# Reading a minibinder interface on a Kre9/Knh1-like domain

The target was a yeast cell wall synthesis Kre9/Knh1-like N-terminal domain-containing protein from Agaricomycetes incertae sedis.

Target sequence: MLPLLLLAATSVVAAAEFTPTAPGPGETFAAGSPCTIQWNADTSGKWTNVSIYLMSGPNDNMTRLTTVASGLDGTDDSLSPYDWTCPAVRPYSAIYFYQFTNGDNLKGSQWTARFAITSPSGDVEPPEHKTQPDGDASPWGEGHLATNGGGSNEKGDSDAATSMPGTFFLRRRAYQQDAQAPQEYHLGCTV

Starting binder, 64 residues: MNNFYPGYLDWFKTEEELEEFIYDYALSEYKRMNKDKFSKKEFKKYFKKWYKKALKEFRKYKKK

Predicted structure:
């Protein structure tokens, strides 16, 4: 009789990768209040250097607003729920989401759904765009921190188009006066 | 803390319009977050949870 016990010496529990679980779509957080983030901790042992970024923009050109946290041990289940203070942003809208990275591996990022950041008093506006550039049904918009000093540009990669309606630009989209071009907003800026 | 007040409920006139929108939106976001591990059963839970919250808030507006 073969001792099968040797073959069953290790009960293998399936490893689970780091998995964000909140915010979910349409969840809402006021600027100046706690912005709670939740995840299932990694059990694979690989997610040991987690960074969290606040993001906005379309699925094909997402842009970072700020770093929420870095150097977190994603295998430590005591770190979730994670609180930070929701920043003041513009616009206050359901266009923000988080990206989670493990070290320098951007390709393996994990994501949350888009959620809303409102003014401290709960004011919020609809997303600037109802559909993605490829037609997919996720509303979106481009946001920025409102506390980034007196300049209206957070990075300067095409600020002229975004911060000045009616001005030309390149990137954007949706930011022109669309009084005459009502597709999903983009710039009808022809200056 | 968290509540469901996303700023787009006024786009819809009927519960049917809201449900169609939330379904398509939830599907799009679920696929983006779960490309390699899409589960129809888990997606249905995800959609139902958020649609229930959205419907509750939508009905509050229509009540008055």
């Amino acid at each position: 009789m073969l001792p099968l016990l040797l073959l069953a010496a290790t009960s293998v529990v399936a490893a689970a990768e780091f998995t964000p679980t909140a915010p979910g779509p349409g969840e809402t957080f006021a600027a100046g209040s706690p912005c709670t983030i939740q995840w299932n901790a990694d059990t694979s042992g690989k997610w040991t250097n987690v960074s969290i970024y606040l993001m906005s923009g379309p699925n094909d050109n997402m842009t970072r607003l700020t770093t929420v946290a870095s150097g977190l041990d994603g295998t430590d289940d005591s770190l979730s729920p994670y609180d930070w203070t929701c920043p003041a942003v513009r616009p206050y809208s359901a266009i923000y989401f988080y990206q989670f990275t493990n070290g320098d591996n951007l390709k393996g990022s994990q994501w949350t759904a888009r959620f809303a950041i409102t003014s401290p008093s709960g004011d919020v506006e609809p997303p600037e765009h109802k559909t993605q550039p490829d037609g997919d049904a996720s509303p979106w918009g481009e946001g920025h921190l409102a506390t980034n000093g007196g300049g209206s540009n957070e990075k300067g990669d095409s600020d002229a188009a975004t911060s000045m309606p009616g001005t030309f630009f390149l990137r954007r989209r949706a930011y022109q006066q669309d009084a005459q071009a009502p597709q999903e907003y983009h710039l009808g800026c022809t200056v | 803390m968290n509540n469901f007040y996303p700023g787009y409920l006024d786009w819809f006139k009927t519960e049917e319009e809201l449900e169609e929108f939330i379904y398509d939106y939830a599907l799009s976001e679920y696929k983006r977050m779960n490309k390699d591990k899409f589960s129809k059963k888990e997606f249905k839970k995800y959609f139902k949870k958020w649609y229930k919250k959205a419907l509750k808030e939508f009905r509050k507006y229509k009540k008055k």

The site combined the target's loop at Gly24–Glu27 and the adjoining strand residue Thr28, its Trp111–Arg114 segment, and a proline-rich stretch from Val124 to Pro139. The binder met it with an N-terminal loop and two helices.

All structures and outcomes were computed rather than measured, each effect resting on a score for the predicted interface. A script chose the changes, always in the binder. Each variant was built on the running best, initially the starting design, and was discarded unless it outperformed it.

## Trial 1

Phe21→Tyr added a hydroxyl to a first-helix ring that rested on target Pro139. Predicted binding was reduced. The tyrosine only grazed target Lys130 and Pro139, suggesting that here it gave up packing without gaining a hydrogen bond.

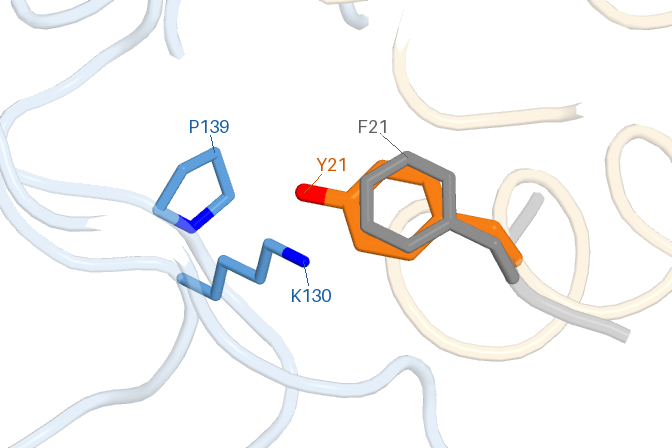
Phe21→Tyr beside target Lys130 and Pro139, with the old side chain gray, the new one orange and target residues blue. Each close-up shows one of several predicted models, with close polar atoms joined by dashes; a bond that most other predictions lack is treated as absent in the text.

## Trial 2

Tyr5→Asp, Pro6→Gly and Gly7→Glu rewrote part of the N-terminal loop. Tyr5 had packed against target Val124 and made a backbone hydrogen bond to Thr28, Pro6 lay on target Gly26, and Gly7 brushed target Val124–Pro126. The variant was far inferior by the score, and could not be placed reliably. Losing a ring and a rigid proline may have loosened the loop.

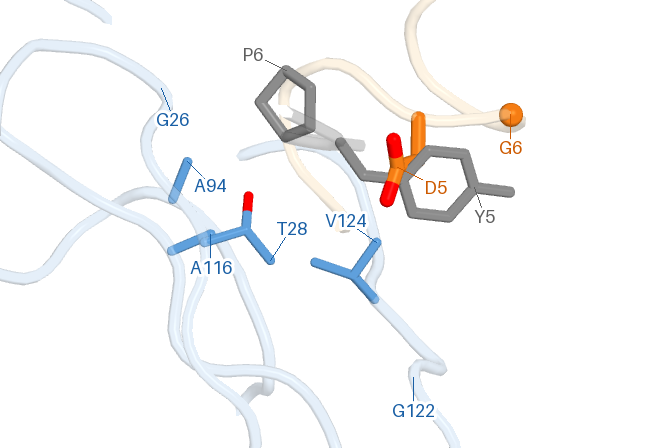
Tyr5→Asp and Pro6→Gly, overlaid on the earlier pose near target Gly26, Thr28 and Val124.

## Trial 3

Phe4→His, Tyr25→His and Arg32→His were made together. Phe4 had covered target Pro25 and Gly26, and Tyr25 target Ser138 and Pro139. Arg32, in the first helix, had packed on target Asn59 and hydrogen-bonded to the Thr112 backbone, close to the like-charged Arg114.

Predicted binding fell sharply. In a different pose, His25 met target Met62 and Trp111, while the other new histidines found no stable partners. With three contacts altered, no single change could be blamed.

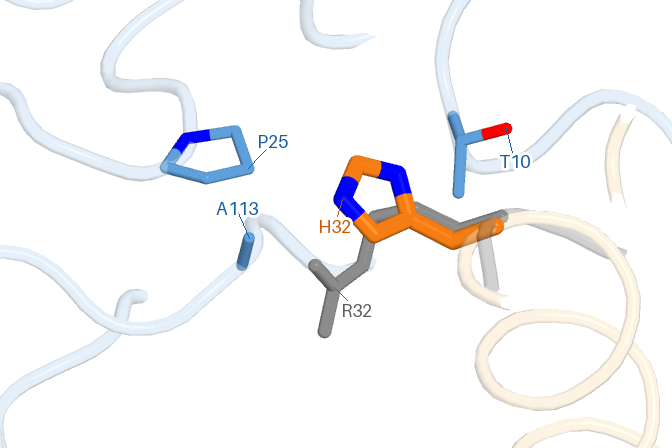
Arg32→His near target Thr10, Pro25 and Ala113, with the old binder overlaid on the new pose.

## Trial 4

Glu29→Gln, Arg32→Ile and Trp50→Tyr involved both helices. Glu29 had touched target Ala113, formed a salt bridge with Arg114, and hydrogen-bonded to that residue's backbone and to Ser138. Arg32 had bonded to target Thr112, and Trp50 had covered target Gly24, Pro25 and Glu27. This variant underperformed badly in silico and had no dependable pose. Fewer polar links and a smaller ring could both have contributed.

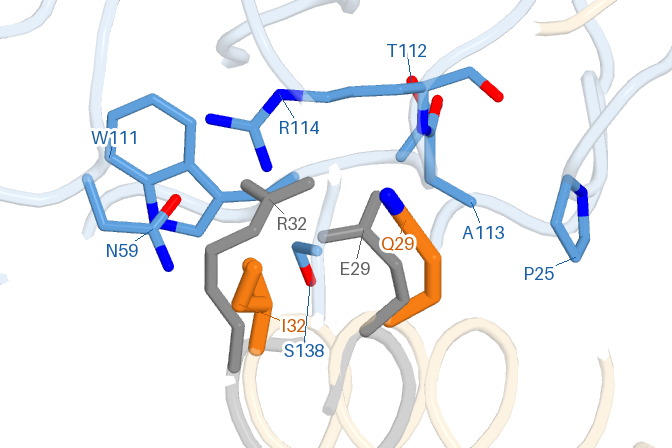
Glu29→Gln and Arg32→Ile, overlaid on the earlier pose near target Asn59, Thr112, Arg114 and Ser138.

## Trial 5

Asn2→Lys, Pro6→Lys and Lys13→Glu changed three loop residues. Asn2 had skimmed target Thr28, Pro6 had sat on target Gly26, and Lys13 had no regular partner. The result was predicted to bind much more weakly. The pose shifted: Lys6 took over target Val124 from binder Tyr5, which also lost its bond to target Thr28. Proline may have been holding the loop in register.

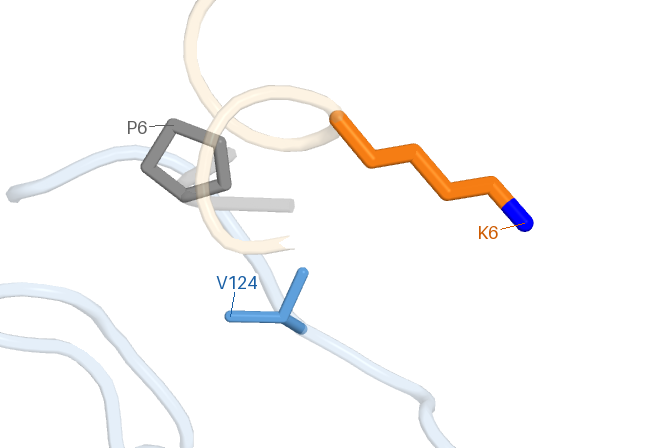
Pro6→Lys beside target Val124, with the old binder overlaid on the new pose.

## Trial 6

Tyr8→Lys replaced a loop ring lying against target Pro127. Predicted binding was greatly reduced. Lys8 reached target Pro126 instead, and in the shifted pose binder Tyr5 and Pro6 lost their original contacts. Aromatic faces stack well on proline, so this ring probably anchored the loop in a way flexible lysine could not.

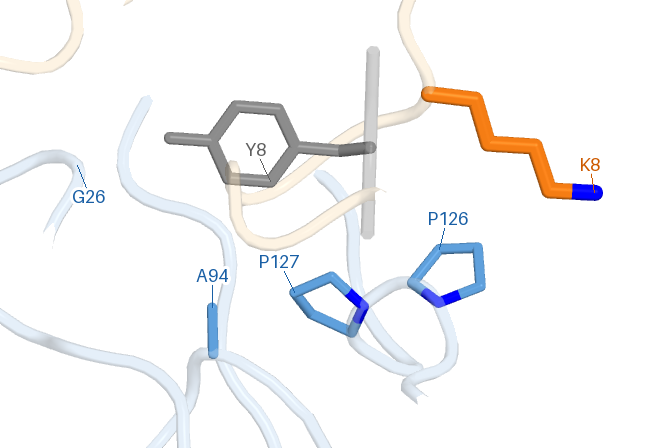
Tyr8→Lys near target Gly26, Ala94, Pro126 and Pro127.

## Trial 7

Lys37→Ala shortened a residue between the helices that had no consistent target contact. The variant was inferior by the score. Alanine made no lasting contact either, so the contacts did not explain the loss.

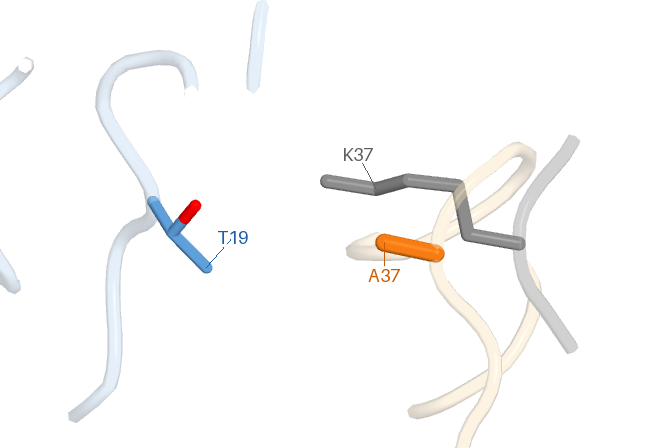
Lys37→Ala with target Thr19.

## Trial 8

Met1→Ile accompanied Ser28→His and Glu29→Leu in the first helix. Met1 had been free of the target, Ser28 had hydrogen-bonded to target Asp136 and Ser138, and Glu29 had linked to target Arg114 and Ser138. The trio was predicted to bind far more weakly, with no reliable placement. Bulkier residues may have crowded this polar patch.

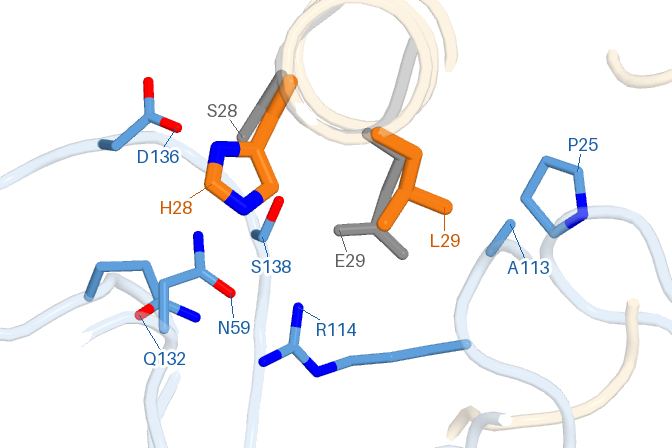
Ser28→His and Glu29→Leu, overlaid on the earlier pose near target Arg114, Asp136 and Ser138.

## Trial 9

Pro6→Glu, Phe21→Tyr and Arg32→Leu altered residues touching target Gly26, Pro139 and Thr112, respectively. Predicted binding dropped steeply, and the pose was uncertain. Tyr21 alone had cost less, suggesting that one or both of the other changes added to the loss.

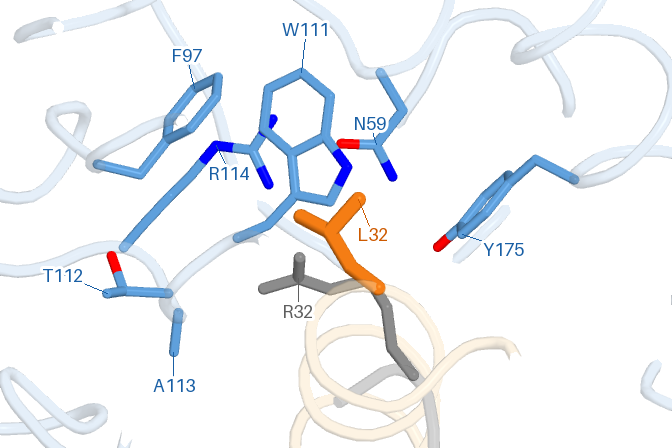
Arg32→Leu near target Asn59, Trp111, Thr112 and Arg114.

## Trial 10

Gly7→Pro, Tyr8→Ile and Met33→Arg came next. Gly7 had brushed target Val124–Pro126, Tyr8 had rested on target Pro127, and Met33, in the first helix, had packed along target Trp111–Ala113. The design underperformed heavily in silico, without a trustworthy pose. Losing the Tyr8 ring again was one plausible cause, and putting a charge against the target's tryptophan was another.

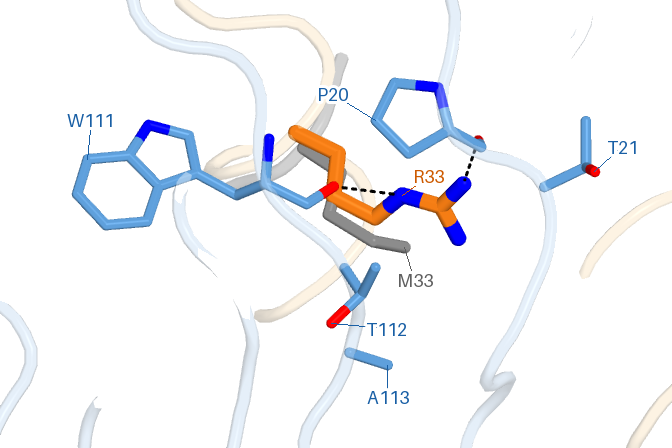
Met33→Arg near target Trp111, Thr112 and Ala113.

## Trial 11

Arg32→Leu was made alone, at the position touching target Asn59 and the Thr112 backbone. Predicted binding was severely reduced, and no convincing pose emerged. Leucine removed the like charge near target Arg114, but its side chain cannot hydrogen-bond. Arginine's long polar reach apparently mattered more than any repulsion, consistent with the histidine and isoleucine variants.

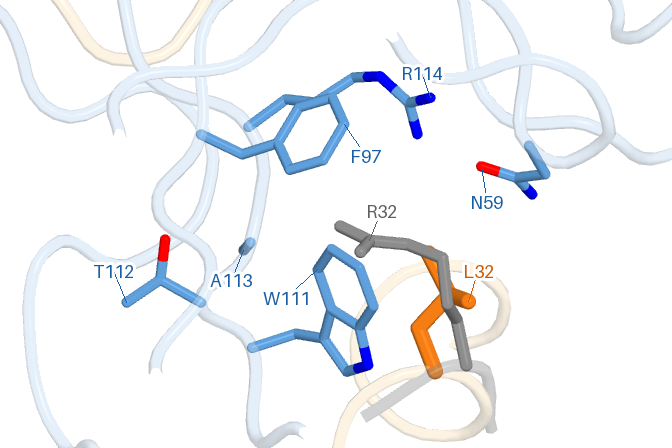
Arg32→Leu, overlaid on the earlier pose near target Asn59, Thr112 and Arg114.

## Trial 12

Ser28→Pro replaced the helical residue that hydrogen-bonded to target Asp136 and Ser138. The variant was far inferior by the score and could not be positioned with confidence. Proline lacks serine's hydroxyl and also disrupts helices, so either effect could have been responsible.

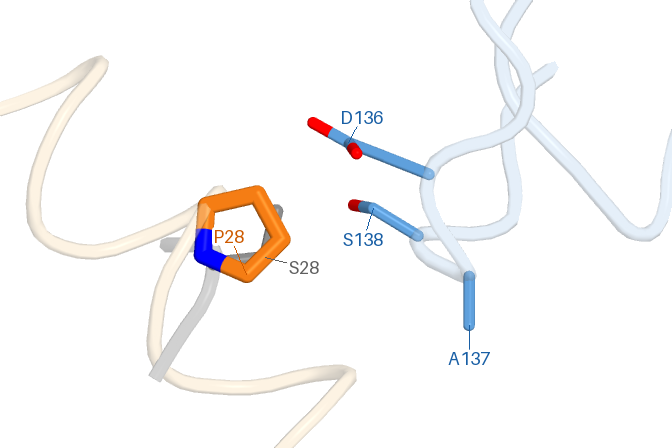
Ser28→Pro near target Asp136, Ala137 and Ser138.

## Trial 13

Phe4→Asn, Arg32→Leu and Lys53→Ala were combined. Phe4 had lain on target Pro25 and Gly26, Arg32 had bonded to target Thr112, and Lys53, in the second helix, had formed a salt bridge with target Glu27. Much weaker binding was predicted. The pose moved, leaving Asn4 and Ala53 without stable partners and Leu32 grazing target Ala174 and Tyr175. Leu32 had caused a large loss alone, so little could be inferred about its companions.

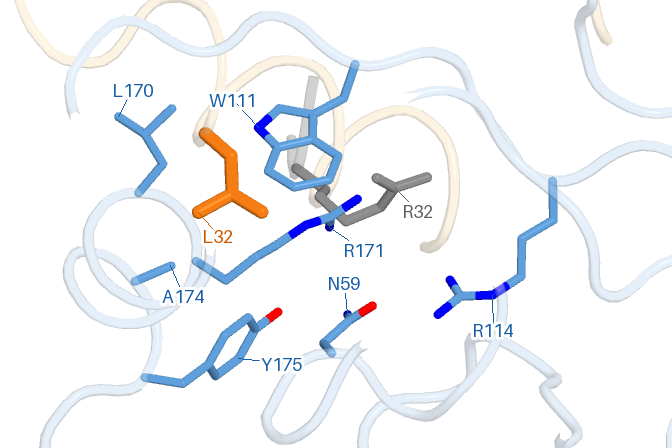
Arg32→Leu with target Asn59, Trp111, Arg114, Ala174 and Tyr175.

## Trial 14

Glu29→Ala trimmed the side chain that touched target Ala113 and made polar links to Arg114 and Ser138. Predicted binding was essentially unchanged, and the running best kept Glu29. Alanine still packed on target Ala113. Binder Arg32 traded its bond to target Thr112 for one to Asn59 and packed on Trp111, which may have compensated. The salt bridge thus looked dispensable.

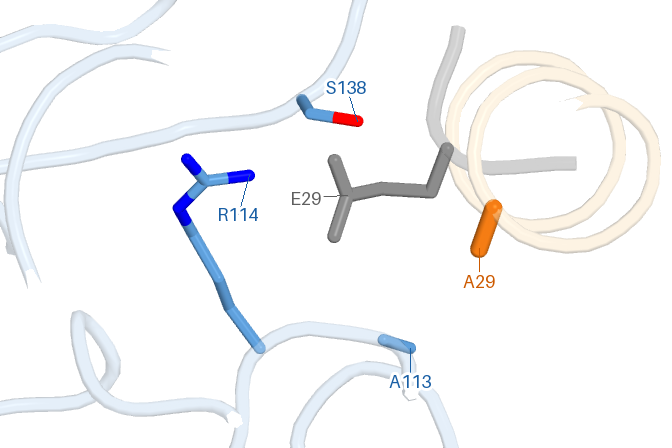
Glu29→Ala beside target Ala113, Arg114 and Ser138.

## Trial 15

Met1→Gln, Pro6→Glu and Phe21→Asn changed the free terminus and the residues on target Gly26 and Pro139. The variant underperformed by a wide margin in silico. None of the new residues held a contact, and as the pose shifted, binder Tyr5 lost its bond to target Thr28 and Tyr8 left target Pro127. Polar replacements probably suited these packing positions poorly.

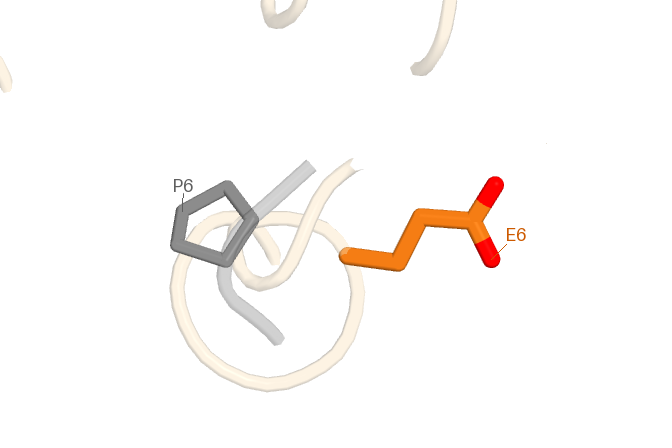
Pro6→Glu, with the old binder overlaid on the new pose and no target residue near enough to draw.

## Trial 16

Phe21→Tyr was combined with Lys53→Leu and Glu57→Val in the second helix. Phe21 had rested on target Pro139, Lys53 had paired with target Glu27, and Glu57 had no regular partner. Predicted binding was improved, and all three changes entered the running best.

Tyr21 now hydrogen-bonded to the target's Lys130 backbone and packed on Ala137, while binder Tyr25 gained a backbone bond to target Ala137. Binder Asn2 bonded to target Glu27, although some contacts elsewhere were lost. Neither Leu53 nor Val57 engaged the target steadily. Since Tyr21 alone had been unfavorable, the gain belonged to the combination; the second-helix changes may have subtly reseated the binder.

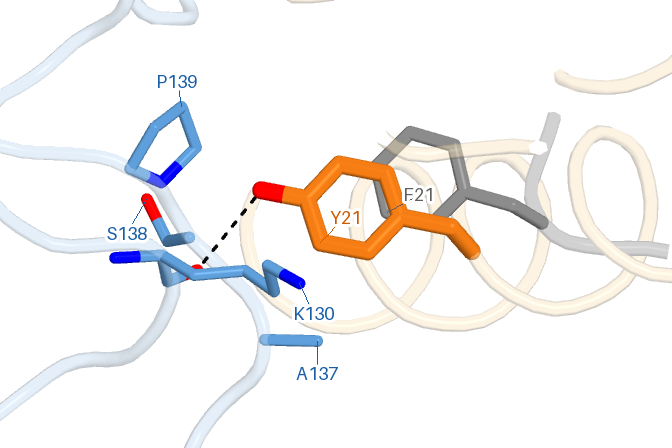
Phe21→Tyr near target Lys130, Ala137, Ser138 and Pro139.

## Trial 17

Phe4→Thr, Trp11→Tyr and Tyr25→Thr shrank three aromatic residues. Phe4 had lain on target Gly26, and Trp11 on target Pro126, Pro127 and Lys130. Tyr25 had spanned target Pro25 and Ala137–Pro139, bonding to the backbones of Arg114 and Ala137.

The variant was far inferior by the score. In a shifted pose, Thr4 lost contact, Thr25 only skimmed the surface, and Tyr11 hydrogen-bonded to target Lys130. That bond apparently could not replace so much ring packing.

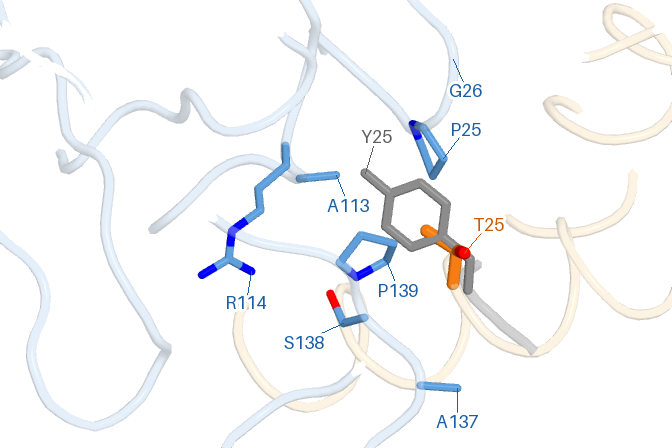
Tyr25→Thr near target Pro25, Arg114, Ala137 and Pro139.

## Trial 18

Ala54→Leu enlarged a second-helix residue with no consistent target contact. The variant was predicted to bind more tightly and became the running best. Leu54 just reached target Gly26; the pose shifted, with binder Phe4 gaining packing on target Glu27 and binder Arg32 losing it on target Phe97. So light a touch suggested an indirect benefit through the binder's seating.

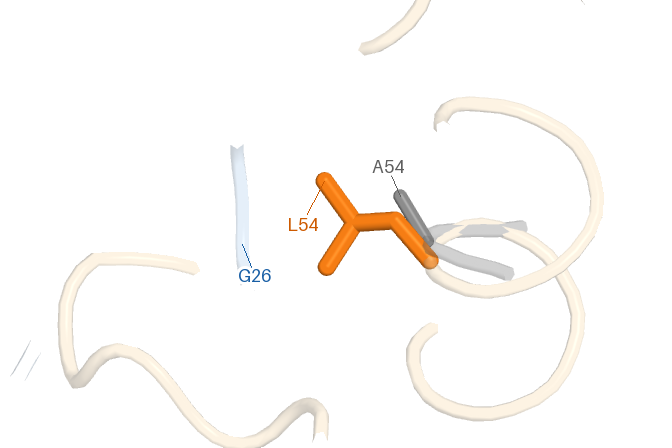
Ala54→Leu beside target Gly26, with the old binder overlaid on the new pose.

## What the predictions favor

The best design overall carried Phe21→Tyr, Lys53→Leu, Ala54→Leu and Glu57→Val. It outperformed the starting design in silico, and its interface was modelled with confidence.

Final binder: MNNFYPGYLDWFKTEEELEEYIYDYALSEYKRMNKDKFSKKEFKKYFKKWYKLLLKVFRKYKKK

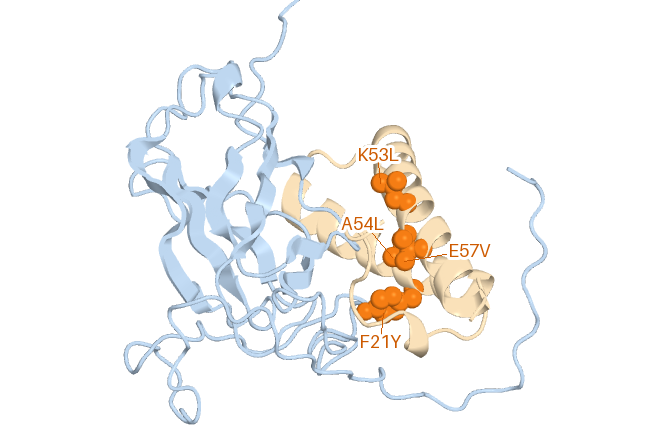
The final complex, with the target pale blue, the binder pale orange and changed side chains as orange spheres.

The predictions favored rings against the target's prolines and glycines: binder Tyr8 and Trp11 at target Pro127, Tyr25 at target Pro25 and Pro139, and Phe4, Pro6, Tyr46 and Trp50 around target Gly24–Glu27. Binder Asn3 and Tyr5 added backbone bonds to target Thr28. Of these, only Tyr8 was changed alone.

On the first helix, they favored a small hydrogen-bonding residue at 28 facing target Asp136, arginine at 32 reaching the target's Thr112 backbone and, less certainly, nonpolar Met33 against target Trp111. Tyr21 was favored only alongside Leu53 and Val57, and leucine was preferred to alanine at 54. Neither salt bridge, from binder position 29 or 53, appeared essential.

The predictions argued against charged or smaller replacements for the contacting rings, proline at 28, leucine at 32, and assuming that a residue without contacts, such as binder Lys37, can be changed freely.